The target is the HEPN AbiU2-like domain-containing protein from Haemophilus haemolyticus, possibly a single domain of it.

Target sequence: MMIINIVPDIPLEKDSDDYKELNNIFSYIIDCATEIQVACKLIEKKDSIFNERESKMYLRRFAINGIILNVYRVNELLQRDGCFSKYFLRYKKDIDSILSKYKEGIENYRNSYLAHSKKKGKNGTGITTPQERYDMVYKAIKDEDDFLNDIINLNSLLLSLAKYFDFIKYPAADS

Starting nanobody, numbered sequentially along the chain: DVQLQASGGGSVQAGGSLRLSCVASQNIDSFIDMGWYRQVPGSQRERVALILLRATGYAGSVEGRFTISRDNAKNSIYLQMNNLKPEDSAVYYCRASRGSSYWGQGTQVTVSS

Folding the sequences together gives this model.
């Protein structure tokens, strides 16, 4: 992951309510970013833990599904929170510029594939076919190498933003 | 179609400096993601430096020694490489993205002890 030096757009006081809110948000986002990082490593390994072609394909699909789900969670959370836009607008713009490329595809994939109960397959069975699910993955991520590069950029931002908060902890509630 | 042309590679002794350039055939104002990558034969291409709209980032192995910059008037991005080490020897590629990805040709950097 790349190292990005995080500086807020306006001063953010570490004992403020805004800091507390952002700290809570990024405590969730660091989990998402960590899962994304693991998934990226699983895809990048040349030597799979599996020898069979089909097992390698399912490992990659598992990792891509993990990325898509966590990107969806991060986007949903950051779009809702005005505190993030207030203090970190420059980084929100970078995040949005990356996500704009994939947002529609990820939303459609999440709604259709991961929660397939909402849509019927082509055969009217109420279940998508294997080919339909395969096509949805590649429609969502487009080119895998470009997708992974863009996700690594996004995750470098997320991890660097989360690190801004990791060095500062709230006192315990009894303090 | 956007074409990227990387240049500025060469041979240098350890501790030396080089400046890589990457010139685009079109205006670069619209590119959201630009950067430099390097590759040693037999290894995967590794990310070195990154420019987004606002943020810049570096691999830990080059932070403090390398500086990425852009000059929109010249449709160019640069990599200033200082205090070069033998492990920095690689083919360096520039990349730019605005929906589709575009890659430059490689430029060789060789750092001798």
């Amino acid at each position: 992951m790349m190292i990005i030096n995080i500086v807020p757009d306006i001063p953010l006081e570490k004992d403020s309510d805004d800091y507390k809110e952002l700290n809570n948000i990024f405590s969730y986002i660091i989990d998402c970013a960590t899962e994304i990082q693991v998934a990226c490593k699983l895809i990048e390994k040349k030597d799979s833990i599996f020898n069979e072609r089909e097992s390698k394909m399912y490992l990659r699909r598992f990792a891509i599904n993990g990325i898509i789900l966590n990107v969806y969670r991060v986007n949903e959370l950051l779009q809702r929170d005005g505190c993030f836009s207030k203090y970190f607008l420059r980084y929100k713009k970078d995040i949005d510029s990356i996500l704009s490329k994939y947002k529609e595809g990820i939303e459609n994939y999440r709604n259709s594939y991961l929660a397939h109960s909402k849509k019927k397959g082509k055969n009217g069975t109420g279940i998508t076919t294997p080919q339909e699910r395969y096509d949805m993955v590649y429609k969502a991520i487009k080119d895998e190498d470009d997708f992974l590069n863009d996700i690594i950029n996004l995750n470098s931002l997320l991890l660097s933003l989360a690190k801004y908060f990791d060095f500062i902890k709230y006192p315990a509630a009894d303090s | 179609d956007v074409q990227l042309q990387a240049s500025g590679g060469g041979s240098v002794q350890a501790g030396g400096s080089l400046r890589l350039s990457c010139v685009a055939s079109q205006n670069i104002d619209s590119f959201i993601d630009m950067g430099w990558y390097r590759q040693v034969p037999g290894s995967q291409r590794e990310r070195v430096a990154l420019i987004l709209l606002r943020a810049t980032g570096y691999a830990g192995s080059v932070e403090g020694r390398f500086t990425i910059s852009r000059d929109n008037a010249k449709n160019s991005i640069y990599l200033q490489m200082n205090n070069l080490k033998p492990e920095d020897s690689a083919v360096y590629y520039c990349r730019a993205s605005r929906g589709s990805s575009y890659w430059g040709q490689g430029t060789q950097v060789t750092v001798s002890s």

All structures and binding outcomes here are computed predictions, and none comes from an experiment.

Trial 1 makes Arg54Ser in the binder's CDR2, and the variant's predicted binding outperforms the starting design. Arg54 lies against the target's Arg90 and Asp94, with its positive charge close to the target's Lys93. Serine keeps the contact with Arg90 and the backbone hydrogen bond to Asp94 while removing that charge. The gain probably reflects relief of repulsion beside basic target residues. This variant becomes the baseline.

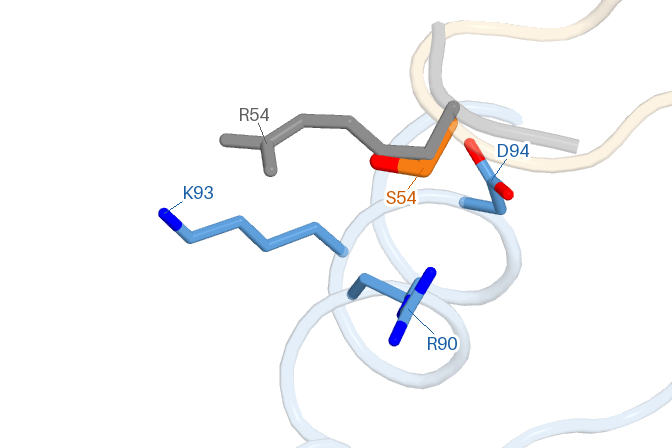
Arg54Ser beside the target's Arg90, Lys93 and Asp94, with the old side chain in gray, the new one in orange and target residues in blue. Throughout, dashed lines are the polar contacts of just the one model drawn; the text goes by what most predictions agree on, which may be fewer bonds.

Trial 2 tests Gly57Ala in CDR2, which suggests much poorer predicted binding. Gly57 only grazes Met2, Ile3 and Ile4, in the loop at the target's N-terminus, whereas alanine presses against Met2 and Ile4. Closer contact evidently need not help. The methyl group may crowd this loop, or the binder may need a backbone shape that glycine adopts more easily. Gly57 stays.

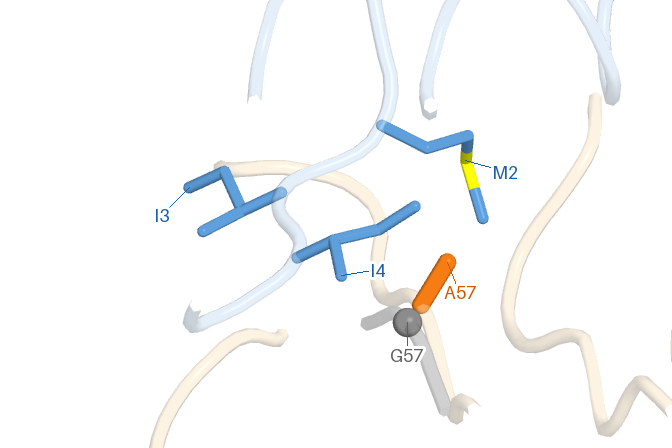
Gly57Ala with the target's Met2, Ile3 and Ile4.

Trial 3 combines Arg95Gln and Gly99Tyr in CDR3, and with both present the binder's hold is expected to loosen sharply. Arg95 lightly contacts the target's Asp146 and Asn149, and glutamine reaches only Asn149. Tyr99 brushes the target's Lys101 and Asp146 but lacks glycine's backbone hydrogen bond to Lys101, which the binder's Arg98 now makes. Hydrogen bonds from the binder's Tyr37 to the target's Asn149 and from the binder's Ser101 to the target's Asp146 also disappear. Losing a positive charge near acidic residues could contribute, as could the added bulk, but this trial cannot separate them. Neither substitution is kept.

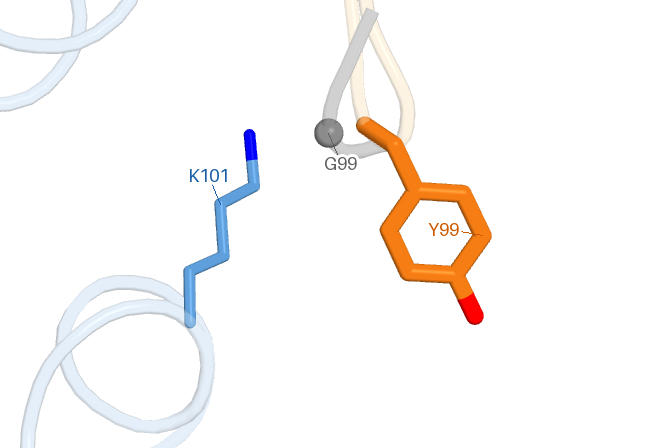
Gly99Tyr next to the target's Lys101.

Trial 4 introduces Ser54Asp in CDR2, and predicted binding falls far short of the baseline. Serine contacts the target's Arg90 and hydrogen-bonds through its backbone to Asp94. The aspartate variant has no reliable placement on the target, so its contacts cannot be read. A plausible cause is repulsion from Asp94. With both charges of the target close by, position 54 seems best served by a small neutral residue, and serine stays.

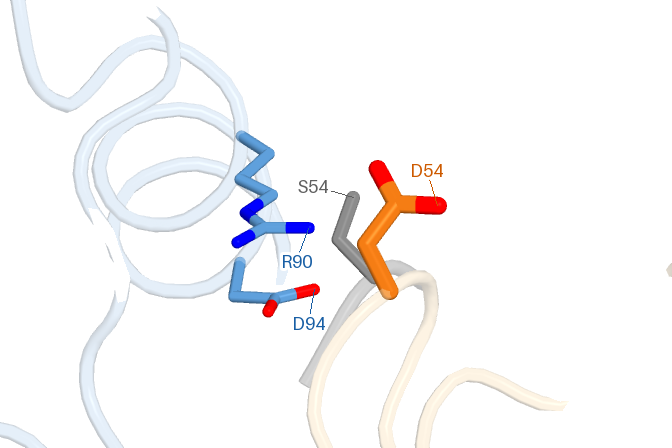
Ser54Asp with the target's Arg90 and Asp94.

Trial 5 pairs Ile32Leu in CDR1 with Leu50Phe in CDR2, and the prediction points to much poorer binding. In the baseline, Ile32 rests on the target's Ser97, and Leu50 on its Met2 and Asn153. The variant's position on the target is too uncertain to assign new contacts. A phenyl ring may be too large for the space at position 50, but the altered branching at position 32 could also matter. Both substitutions are dropped.

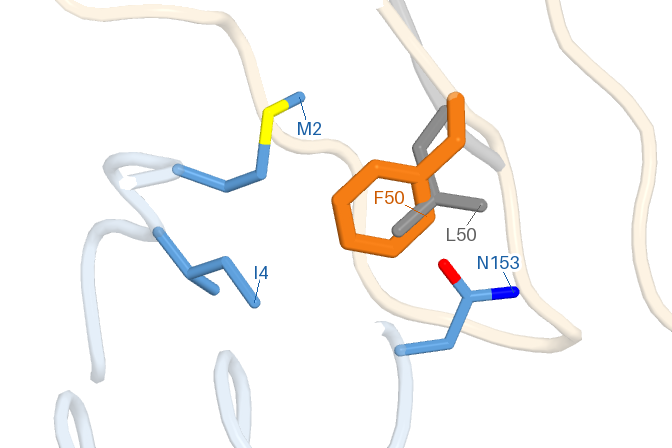
Leu50Phe among the target's Met2, Ile4 and Asn153.

Trial 6 makes Arg98Ser in CDR3, and with it the binder's hold is predicted to tighten. Neither residue has a consistent contact with the target, and the only change elsewhere is that the binder's Leu50 loses touch with the target's Met2. The contacts do not explain the gain, although an effect on loop shape or overall charge is possible. Ser98 joins Ser54 in the baseline.

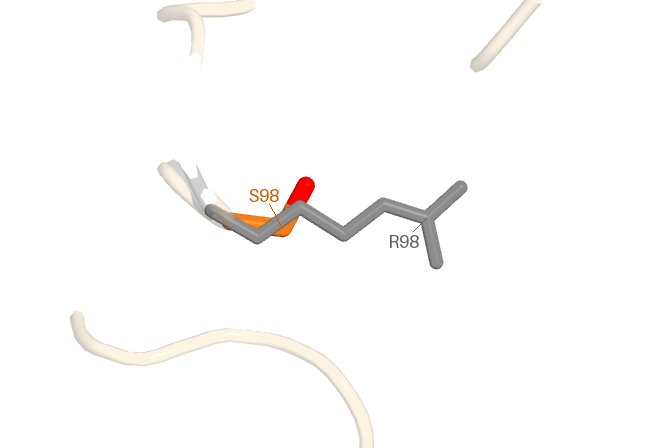
Arg98Ser, with no target residue close enough to be drawn.

Trial 7 tests Gly99Arg in CDR3, and the variant's predicted binding parallels the baseline. Glycine and arginine make the same backbone hydrogen bond to the target's Lys101, and the long charged side chain adds no contact. This suggests that position 99 engages the target mainly through its backbone. With nothing gained, Gly99 stays.

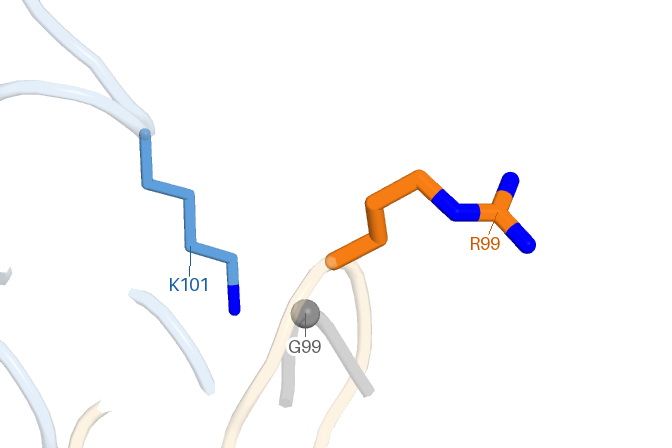
Gly99Arg beside the target's Lys101.

Trial 8 introduces Arg95Phe in CDR3, and the computed result is much poorer binding. Arg95 lies against the target's Asn149, while phenylalanine finds no stable partner. The surrounding interface shifts too. The binder's Ile32 and Asp33 move onto the target's Asn153, Leu50 trades Asn153 for Met2, and the framework residue Arg47 loses the target's Ile152. An aromatic ring probably suits the polar, acidic surface around the target's Asp146, Asn149 and Asp150 poorly. This single substitution also makes the loss of arginine a likely contributor in trial 3. Arg95 is retained.

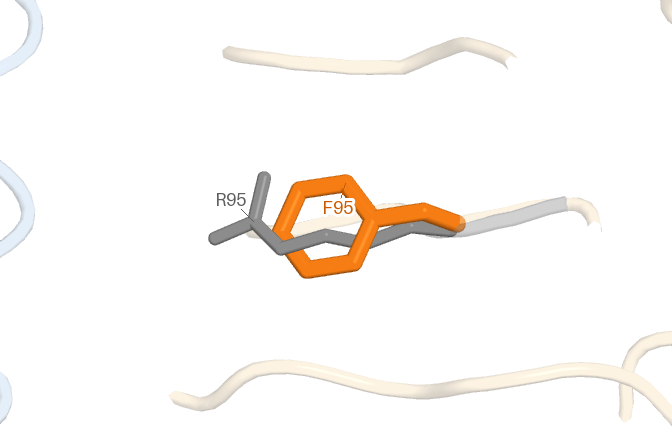
Arg95Phe, with the old binder laid onto the new pose and no target residue near enough to be drawn.

Trial 9 combines Leu50Val and Leu53Arg in CDR2, and together they are expected to tighten the binder's hold. Leu50 contacts the target's Asn153, whereas the shorter valine sits against Met2, a natural partner for a small hydrophobic group. Arg53 keeps leucine's backbone hydrogen bond to the target's Asp94. Its charge may suit the neighborhood of that acidic residue, but no salt bridge appears. The credit cannot be divided between the substitutions, and both enter the baseline.

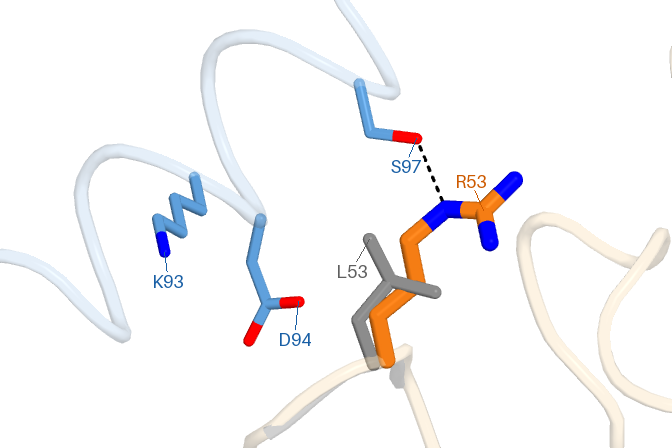
Leu53Arg near the target's Lys93, Asp94 and Ser97.

Trial 10 pairs Ile32Leu in CDR1 with Val50Asn in CDR2, and the variant underperforms the baseline in predicted binding. Leu32 lies more fully against the target's Ser97 and Ile98, which isoleucine only skims. Asn50 gives up valine's contact with the target's Met2 for a hydrogen bond to Asn153, and the binder's Arg47 loses a salt bridge to the target's Glu44. The new hydrogen bond may not repay those losses. However, Ile32Leu is common to this trial and trial 5 and is not tested alone, so its share is unknown. Neither substitution is carried forward.

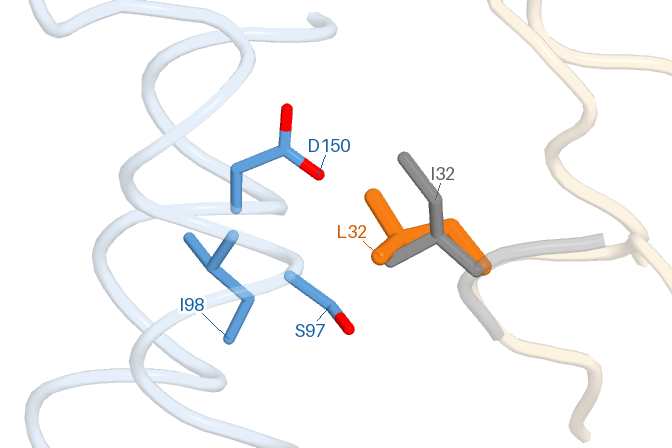
Ile32Leu with the target's Ser97, Ile98 and Asp150.

Trial 11 makes Gly99Asn in CDR3, which suggests essentially unchanged predicted binding. Asparagine preserves the backbone hydrogen bond to the target's Lys101. The binder's Ser98 gains a backbone hydrogen bond to the same lysine, and the binder's Ser101 gains one to the target's Asp146. These additions bring no clear benefit, perhaps because exposed hydrogen bonds largely replace bonds to water. The baseline keeps Gly99.

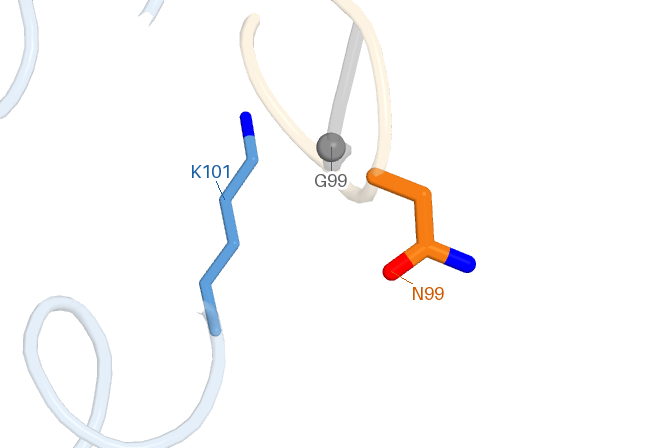
Gly99Asn beside the target's Lys101.

Trial 12 tests Tyr58Lys in CDR2, and with lysine present the hold is predicted to loosen greatly. Tyr58 forms a backbone-to-backbone hydrogen bond with the target's Ile3. Lysine could in principle make the same bond, yet the variant settles into no dependable binding position. The aromatic ring may help hold this stretch of the binder in shape, or a positive charge may be unwelcome beside the target's hydrophobic N-terminal residues. Tyr58 stays.

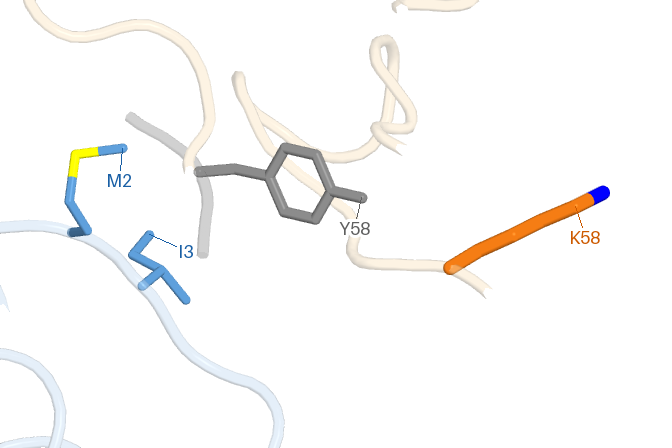
Tyr58Lys near the target's Met2 and Ile3, with the variant laid onto the earlier design's pose.

Trial 13 introduces Gly57Gln in CDR2, and predicted binding drops far below the baseline. Where glycine only grazes the target's N-terminal loop, glutamine presses on Met2 and Ile4 and hydrogen-bonds to the backbone of Asn153. The binder's Ile32 gains contact with the target's Ile98, and Arg47 exchanges its salt bridge to the target's Glu44 for hydrogen bonds to Asn153 and Ser156. The binder's Tyr37 loses its bond to Asn149, and Val50 loses Met2. Since alanine also fares badly, the likely lesson is that a side chain here disturbs the fit, whatever contacts it adds. Gly57 is kept.

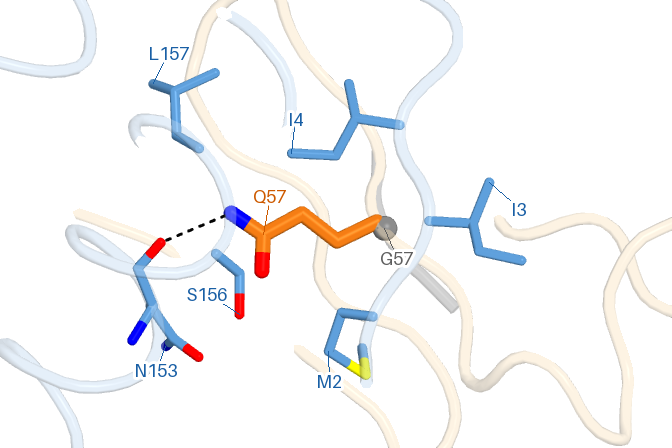
Gly57Gln among the target's Met2, Ile3, Ile4, Asn153, Ser156 and Leu157.

Trial 14 makes Asp33Ser in CDR1, and the prediction indicates better binding. Asp33 places a negative charge close to the target's Asp150, while neutral serine only lightly contacts Asp150 and Asn153. The binder's Arg95 now forms a salt bridge with Asp150, and Ile32 settles against the target's Ser97 and Ile98, although the binder's Leu52 loses contact with Leu157. Removing the repulsion probably lets this region sit more comfortably and favors the arginine's pairing. Ser33 enters the baseline.

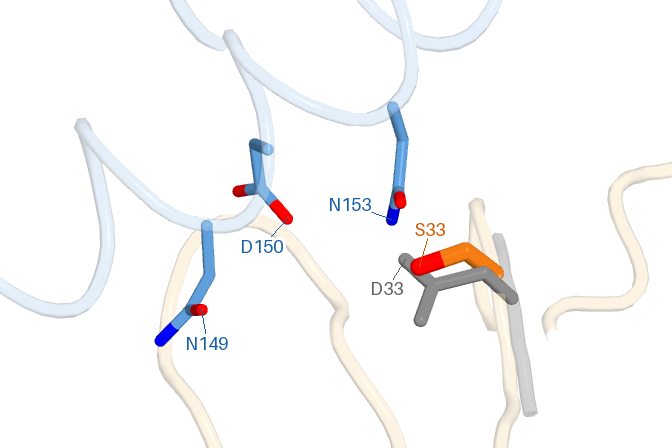
Asp33Ser facing the target's Asn149, Asp150 and Asn153.

Trial 15 tests Gly99Asp in CDR3, and the binder's hold is expected to stay about the same. In this baseline, Gly99 makes its backbone hydrogen bond to the target's Tyr102. Aspartate loses that bond and only brushes the target's Lys101, with no salt bridge. Positive, neutral and negative side chains all make little difference here, suggesting that even the backbone bond is not decisive. Gly99 remains.

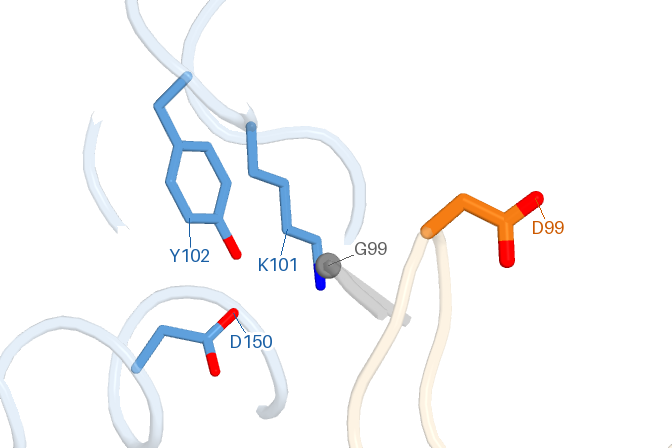
Gly99Asp with the target's Lys101, Tyr102 and Asp150.

Trial 16 introduces Arg53Gly in CDR2, and the variant's predicted binding underperforms the baseline. Arg53 now lies against the target's Ser97 and hydrogen-bonds to it, in addition to its backbone bond to Asp94. Glycine keeps only the backbone bond. The binder's Ser54 gains hydrogen bonds to the target's Asp94 and the backbone of Arg90, and Gly99 switches from the target's Tyr102 to Lys101, but these changes do not compensate. The arginine side chain appears useful, though glycine's extra flexibility could also contribute to the loss. Arg53 stays.

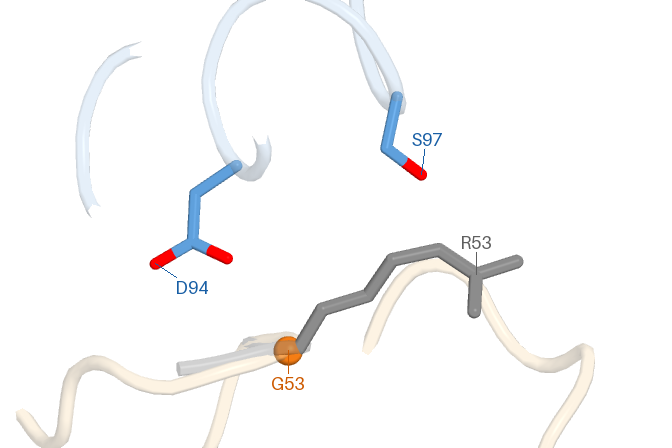
Arg53Gly beside the target's Asp94 and Ser97.

The best design overall is the trial 14 variant, which carries Asp33Ser, Leu50Val, Leu53Arg, Arg54Ser and Arg98Ser. Its predicted binding is far better than that of the starting nanobody, and its interface is modelled with confidence.

Final sequence: DVQLQASGGGSVQAGGSLRLSCVASQNIDSFISMGWYRQVPGSQRERVAVILRSATGYAGSVEGRFTISRDNAKNSIYLQMNNLKPEDSAVYYCRASSGSSYWGQGTQVTVSS

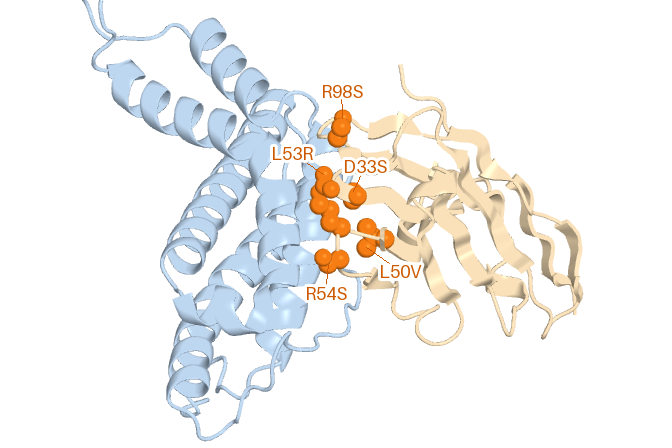
The whole final complex, with the target in pale blue, the binder in pale orange and the side chains that differ from the start as orange spheres.

Against this target, the predictions favor a binder whose CDR2 lies along the helix bearing the target's Arg90, Tyr91, Asp94 and Ser97. Binder positions 53 to 55 anchor to Asp94 through their backbones, supported by Leu52. Arginine at 53 reaches the target's Ser97, and position 54 does best with small, neutral serine rather than arginine or aspartate. The binder's Ile32 covers the target's Ser97, Ile98 and Lys101.

At the target's N-terminal loop, the predictions favor glycine at binder position 57 and tyrosine at 58, with the framework's Glu63 resting on the target's Ile3. A compact hydrophobic residue at 50 fits against the target's Met2 and Asn153, although every substitution there is tested alongside another.

Near the target's Asp146, Asn149 and Asp150, they favor arginine at binder position 95 and neutral serine at 33. The binder's Tyr37, Ser97 and Ser101 supply hydrogen bonds to this patch, and Arg47 pairs with the target's Glu44. Serine is preferred to arginine at 98 for reasons the contacts do not reveal, while 99 tolerates varied side chains without benefit. The features to avoid are like charges facing each other, a side chain at 57, lysine at 58 and the replacement of Arg95, and extra contacts alone are no sign of stronger predicted binding.